The target is a VCBS repeat-containing protein from Rotaria magnacalcarata, possibly a single domain of it. Its site comprises the strands and loops near its C-terminus, where a 66-residue minibinder pairs one of its own strands with the target's last and rests its helices alongside.

Target sequence: MGIFLGYGNGNFTAQTTFATGSSPYSLAVGDFNSDNRLDVVVVNFANANIGIFLSQGNGTFSAQRTFATGSSPYSIAVGDLNNDNRLDVVVANAGSATVSILLGYGNGSFTTQMAFASGLYPTSVVVGDFNNDTQADIADGNSSGASVTVFLQTC

Starting binder: MERYDFEIATEDPELAIERIRAILREIKRENPGKPNPFGLAVDIPVSPRLLRRIESSPSFALLFSR

Predicted structure:
């Protein structure tokens, strides 16, 4: 999959091709190792993991590091879920009917996943503060279950 | 984990998102300060067509705050 980055001035020159899953939400962009460069995390649908590619600052990326998820991960979202100013990721695992949370260490690696039961075949996921309490929450769309599931932080 | 089920009576994706937000505010108000950071889940059945429209709405994808 190729990515085009828009900078708002009409220059659209950075295209990077990655081995990706099949979902339009199969990647996330952010600074995962605190070096002020944007990095890429992708879902690897067939391998039940995510892969991170760290930017080296010259249009190239590191070799992929992988971190386990549930089965058939389909979608990924990024945010700061524990207010430590390090980016974390949330993955919708269509095959296991779960959502994975992986907390970032700020160095390009993540904790072992925390998995939460959702509905059937989750294929979309977003992170947001849906109830305005300054704590990030997670929502996912369950395509076979025909439902939205929301996971709320309460402390 | 405590789980709640809510139904919404609309096929308008923006109204559905606002009703979901209202439901979440009420649930959070009634469950303050629980020690498990993801101790609550809310399941909201929606038609398959509404689901796809909710998922494509900008209001669903992003709002961090206030």
């Amino acid at each position: 999959m190729g990515i085009f980055l828009g900078y708002g001035n009409g220059n659209f020159t950075a295209q990077t091709t990655f081995a990706t899953g099949s979902s339009p939400y199969s990647l996330a962009v952010g600074d995962f190792n605190s070096d002020n460069r944007l990095d890429v995390v992708v879902v690897n649908f067939a391998n039940a993991n995510i892969g991170i590619f760290l930017s080296q600052g010259n249009g190239t990326f590191s070799a992929q590091r992988t971190f386990a998820t549930g089965s058939s991960p389909y979608s990924i979202a990024v945010g700061d879920l524990n207010n430590d100013n390090r980016l974390d990721v949330v993955v919708a695992n269509a095959g296991s009917a779960t959502v994975s949370i992986l907390l970032g260490y700020g160095n390009g690696s993540f904790t072992t996943q925390m998995a939460f039961a959702s509905g059937l075949y989750p294929t979309s996921v977003v992170v947001g503060d849906f109830n305005n309490d300054t704590q990030a929450d997670i929502a996912d769309g369950n395509s076979s279950g025909a439902s939205v599931t929301v996971f709320l932080q309460t402390c | 984990m405590e789980r709640y089920d809510f139904e919404i009576a609309t096929e308008d994706p923006e109204l559905a998102i606002e009703r979901i937000r209202a439901i979440l505010r009420e649930i959070k108000r009634e469950n303050p300060g629980k020690p498990n950071p993801f101790g609550l889940a809310v399941d909201i059945p929606v038609s398959p067509r509404l689901l796809r429209r909710i998922e494509s709405s900008p209001s669903f994808a992003l709002l961090f705050s206030r």

All structures and binding effects here are computational predictions, not measurements. The starting binder is the initial lead.

The first variant puts arginine in place of Pro37, a binder loop residue that grazes target Gln153. Compared with the current lead, it is predicted to bind more loosely. No reliable pose emerges, but proline's rigidity may help shape this loop.

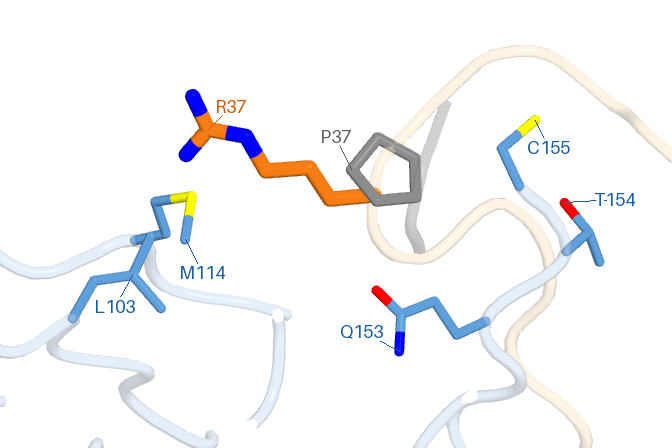
Arginine in place of Pro37 near target Gln153, Thr154 and Cys155, with the old side chain gray, the new one orange and target residues blue. In every panel, a dashed line is a polar contact in that particular model; the discussion ignores those that don't recur across predictions.

Next is arginine in place of Pro45, on the binder's pairing strand, brushing target Ala146 and Ser147. This binder is predicted to stick better and becomes the current lead. Arg45 is just as lightly engaged, while binder Leu51 gains target Ala146, binder Phe64 gains target Phe130, and some packing elsewhere lapses. Removing proline may ease the strand, or positive charge may suit this aspartate-rich target.

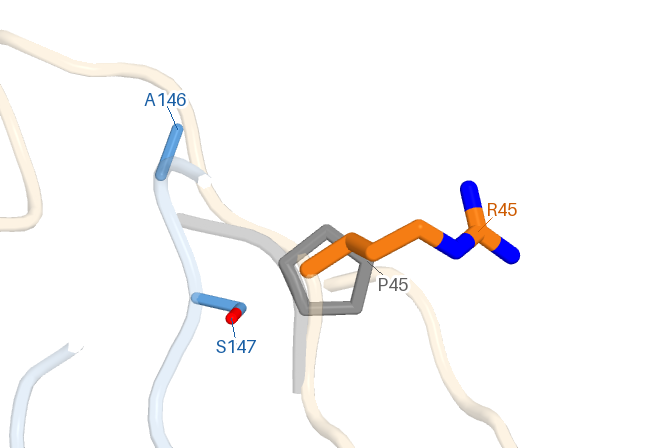
Arginine in place of Pro45, beside target Ala146 and Ser147.

One variant combines arginine in place of Lys28, glutamine in place of Phe38 and methionine in place of Phe60. Lys28, on the first helix, hydrogen-bonds to target Asn131 and forms salt bridges with Asp133 and Asp137. Phe38 lies on a hydrophobic target patch including Ile101, Phe116 and Phe151, and Phe60 touches target Val126. The complex is expected to form less readily. Arg28 loses the salt bridges and hydrogen bond, Gln38 has no lasting contact, and Met60 keeps Val126. The lost charge pairing may matter, but no change is isolated.

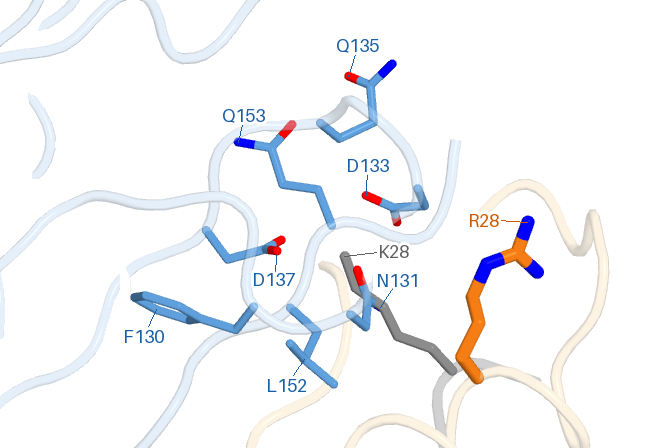
Arginine in place of Lys28, near target Asn131, Asp133 and Asp137.

Phenylalanine in place of Leu24 comes with methionine in place of Ser47 and serine in place of Leu51. Leu24 packs from the first helix against target Phe130, Val150 and Leu152; Ser47 skims target Ala146; Leu51 meets target Ser143 and Ala146. The changes produce much looser predicted binding, with no dependable pose. Crowding at 24 and lost hydrophobic packing at 51 are both plausible causes.

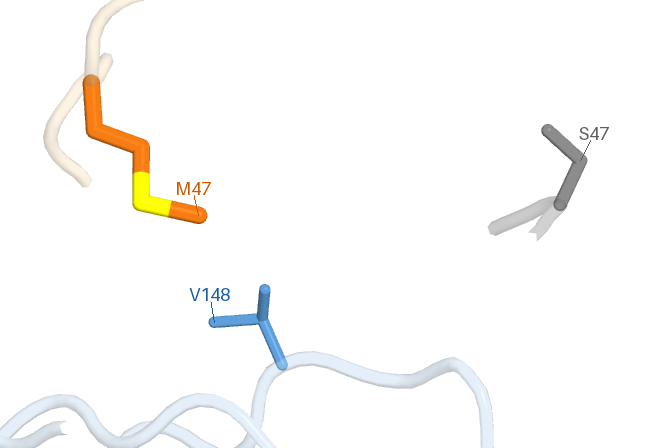
Methionine in place of Ser47 near target Val148, with the variant laid onto the earlier pose.

Another variant has aspartate in place of Arg3, phenylalanine in place of Arg21 and lysine in place of Arg66. Arg3 hydrogen-bonds to the backbone of target Ala117, Arg21 leans on target Phe130, and the terminal Arg66 makes a salt bridge with target Asp129 and a hydrogen bond with Asn132. This binder is predicted to stick far worse than the current lead. Its placement is uncertain, though shedding positive charge against an acidic target could contribute.

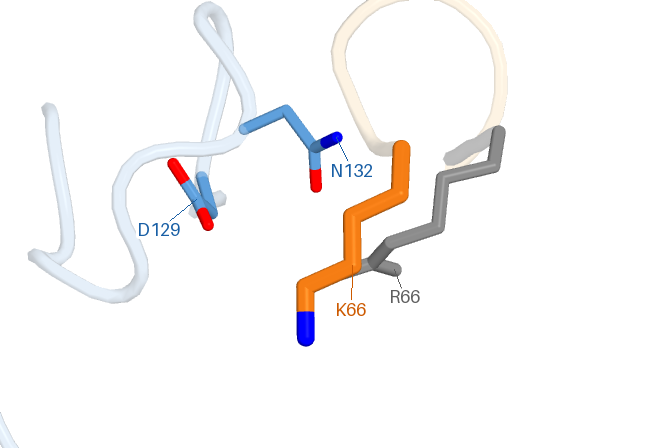
Lysine in place of Arg66, near target Asp129 and Asn132.

Asparagine in place of Leu40 alters a strand residue that pairs backbones with target Leu152 and packs against it and Thr154. The complex is expected to form less readily. Asn40 keeps its Leu152 contacts but loses Thr154. A polar amide probably suits this leucine neighbor less well than a hydrocarbon does.

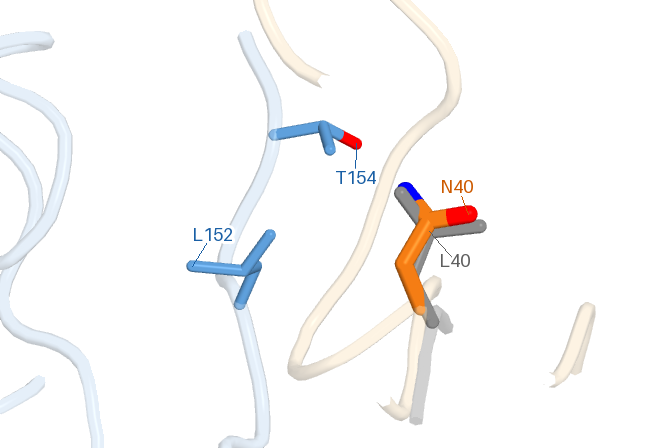
Asparagine in place of Leu40, beside target Leu152 and Thr154.

Leucine in place of Lys28 is joined by histidine in place of Ile44 and lysine in place of Phe64. Lys28 holds target Asp133 and Asp137, Ile44 pairs backbones with target Val148, and Phe64, on the third helix, nestles among target Val126 to Phe130 and Asp137 to Ala139. Predicted binding is much looser, and no pose is trustworthy. Removing salt bridges and putting a charge in a largely hydrophobic pocket could each be costly.

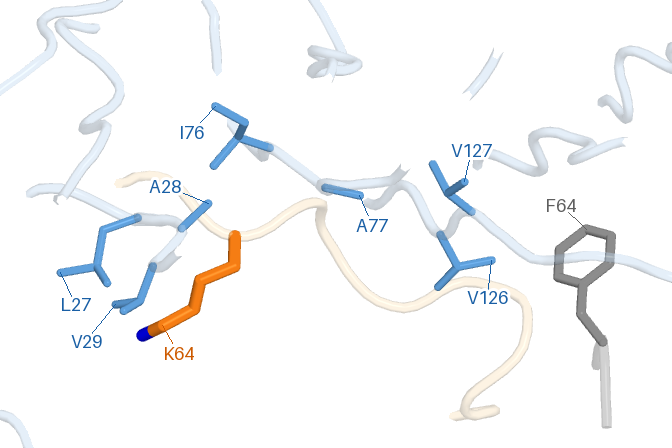
Lysine in place of Phe64 near target Val126 and Val127, with the variant laid onto the earlier pose.

Leucine in place of Gly39 adds a side chain where the binder's loop only skims target Leu152. This binder is predicted to stick worse than the current lead. Leu39 reaches target Phe116, while neighboring binder Phe38 loses target Asp137. Glycine may allow a backbone shape worth more than the added contact.

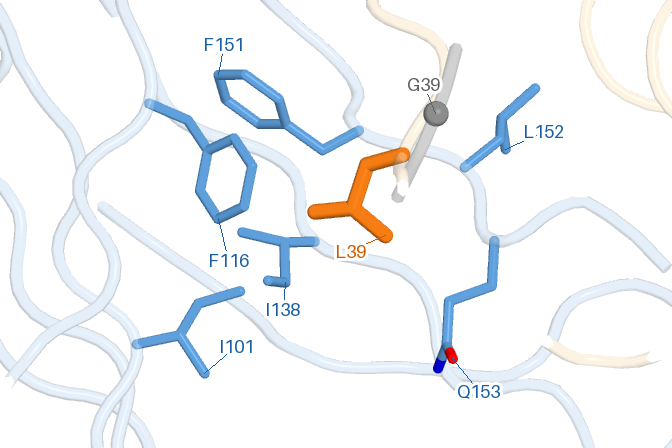
Leucine in place of Gly39, near target Phe116, Phe151 and Leu152.

Phenylalanine in place of Val42 enlarges a strand residue that pairs backbones with target Val150. The complex is expected to form far less readily. The pairing survives and Phe42 touches target Leu152, which binder Leu40 stops packing against. The ring probably crowds a seam better fitted by valine.

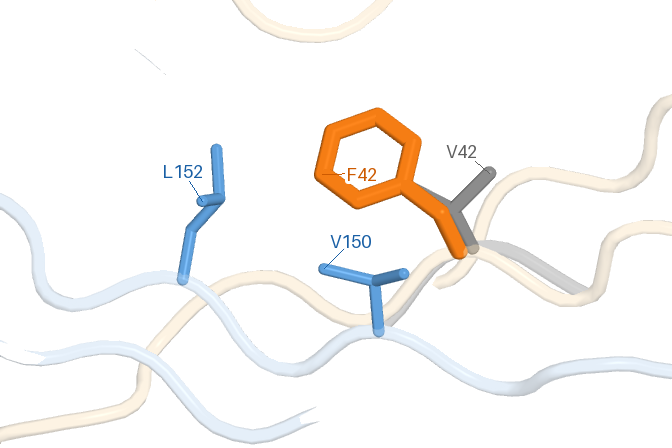
Phenylalanine in place of Val42, beside target Val150 and Leu152.

Leucine in place of Arg45 revisits the strand position that brushes target Ala146 and Ser147. It produces looser predicted binding than the current lead. Leu45 only grazes those residues and target Gly145, so contacts explain little. Arginine's charge or tolerance of solvent may matter beyond simply replacing proline.

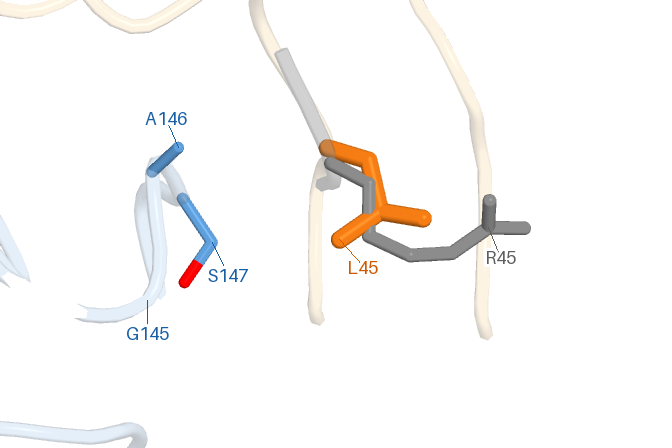
Leucine in place of Arg45, near target Gly145, Ala146 and Ser147.

Alanine in place of Arg3 accompanies lysine in place of Pro48 and glycine in place of Arg66. The arginines bond to target Ala117 and to Asp129 and Asn132, respectively, while Pro48, on the second helix, rests on target Ala146. This binder is predicted to stick far worse. Lys48 keeps Ala146, but Ala3 and Gly66 have no stable contacts. Losing polar links at both chain ends is a likely cause, although Pro48 may also matter.

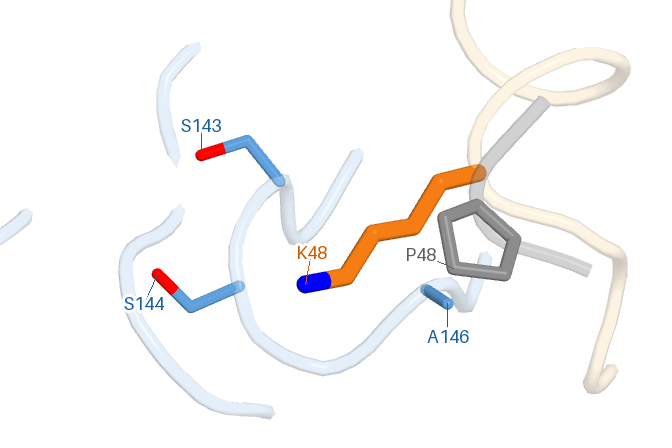
Lysine in place of Pro48, near target Ser143, Ser144 and Ala146.

The next variant carries lysine in place of Arg21, lysine in place of Leu51 and leucine in place of Phe64. The old residues touch, in turn, target Phe130, target Ser143 and Ala146, and the pocket around target Val126. The complex is expected to form far less readily. Lys21 scarcely reaches Phe130, Lys51 hydrogen-bonds to the backbone of target Asn142 and packs against Ala146 and Ser147, and Leu64 retains only Phe130. The third helix may sit less deeply, but the responsible change is unclear.

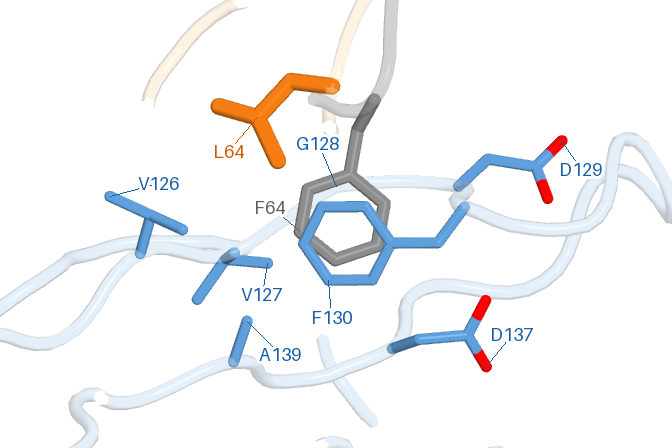
Leucine in place of Phe64, near target Val126, Phe130 and Ala139.

Tyrosine in place of Asn31 alters a first-helix residue in faint contact with target Thr154. Predicted binding is looser than the current lead's. Tyr31 finds no steady partner, and binder Lys28 loses packing against target Asn131 and Leu152. The ring may disturb its neighbor while offering nothing in return.

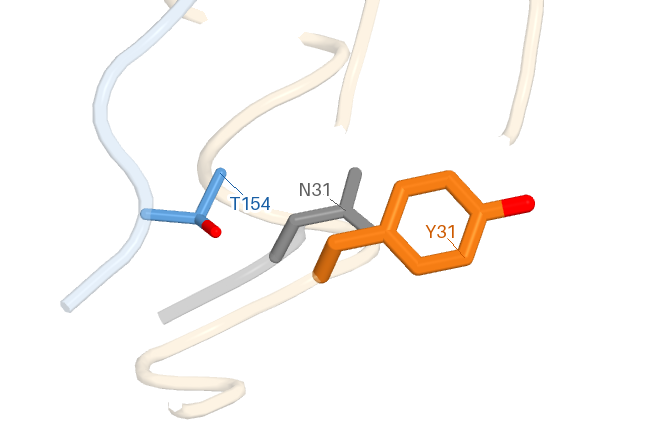
Tyrosine in place of Asn31, near target Thr154.

Alanine in place of Pro32 and arginine in place of Lys34 are combined with leucine in place of Phe64. In the loop, Pro32 grazes target Thr154 and Lys34 hydrogen-bonds to it through its own backbone; Phe64 occupies the pocket around target Val126. This binder is predicted to stick far better and becomes the current lead, keeping all three changes along with Arg45.

Ala32 brushes target Cys155 and Arg34 keeps the Thr154 bond, while binder Gly33 and Asn36 gain backbone bonds to target Cys155 and Thr154. Leu64 now fills the pocket and pairs backbones with target Asp129 and Phe130. Both regions may settle more closely, but no change earns the credit alone, and Leu64 fared badly with other partners.

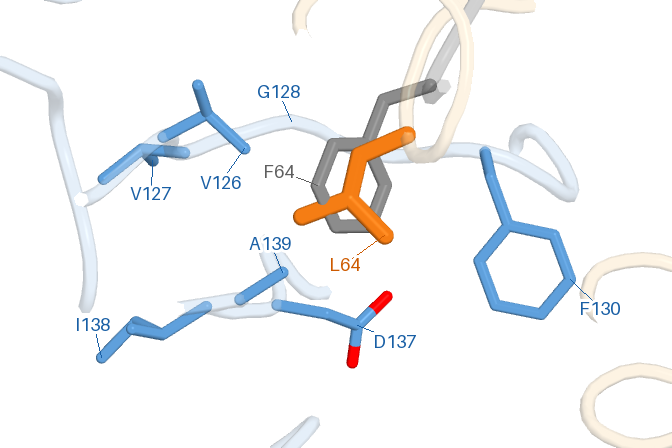
Leucine in place of Phe64, among target Val126, Val127, Phe130 and Ile138.

Tryptophan in place of Arg25 comes with asparagine in place of Lys28 and phenylalanine in place of Val42. Arg25 leans on target Phe130, Lys28 holds target Asp133 and Asp137, and Val42 meets target Val150 and Leu152. The complex is expected to form far less readily than the current lead's. Trp25 touches target Asn131 and Asn132 instead, Asn28 only packs against Asn131, and Phe42 adds packing on Val150. Phe42 was already unfavorable alone, and the lost salt bridges may compound that.

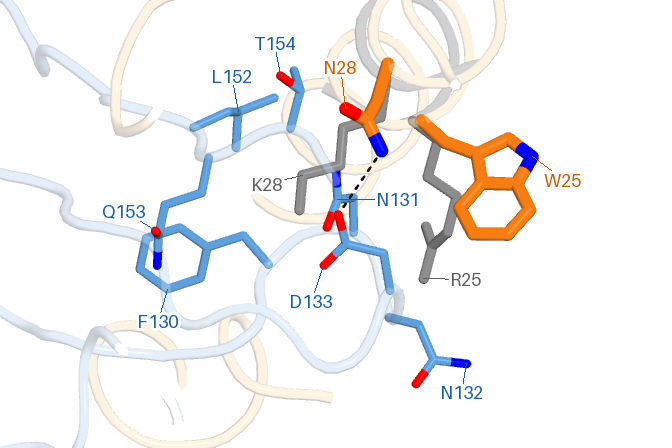
Asparagine in place of Lys28 and tryptophan in place of Arg25, near target Phe130, Asn131 and Asp133.

Glutamine in place of Phe38 removes the ring lying on target Leu81, Ile101, Phe116, Ile138 and Phe151. Predicted binding is about equivalent, and the current lead stays. Gln38 makes no lasting contact, while binder Asn31 and Leu40 pick up target Thr154. The contacts do not readily explain this tolerance, but the ring appears dispensable in this background.

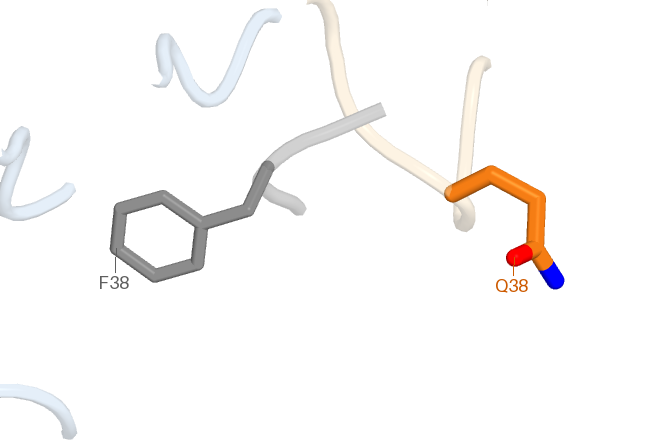
Glutamine in place of Phe38, with the old binder laid onto the new pose and no target residue close enough to draw.

The best design carries Ala32, Arg34, Arg45 and Leu64. It is predicted to bind far better than the start, with a confidently modelled interface.

Final binder: MERYDFEIATEDPELAIERIRAILREIKRENAGRPNPFGLAVDIRVSPRLLRRIESSPSFALLLSR

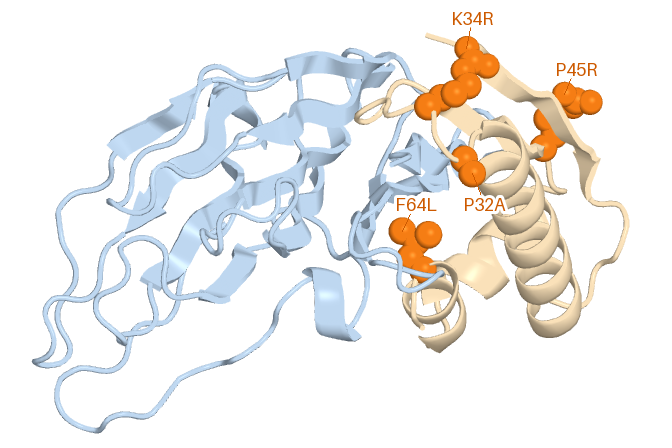
The final complex, with the target pale blue, the binder pale orange and the side chains that differ from the start as orange spheres.

The predictions favor a binder whose residues 40, 42, 44 and 46 pair backbones with target Leu152, Val150, Val148 and Ala146. Along that strand they prefer leucine at 40, compact valine at 42 and arginine at 45. The preceding loop does best with proline at 37, glycine at 39 and backbone bonds to the target's C-terminus.

Evidence for the flanks comes from combined changes and is less certain. It favors Leu24 against target Phe130, Val150 and Leu152, Leu51 against target Ala146, and a hydrophobic residue at 64 in the pocket around target Val126, with leucine succeeding alongside Ala32 and Arg34. It also supports Lys28 facing target Asp133 and Asp137, and keeping Arg3 and Arg66.

The predictions argue against added bulk at binder positions 31, 39 and 42, a polar amide at 40, and stripping away positive charges. Extensive contact alone is a poor guide, since Phe38 covers a broad target patch yet can be replaced in the best design at little predicted cost.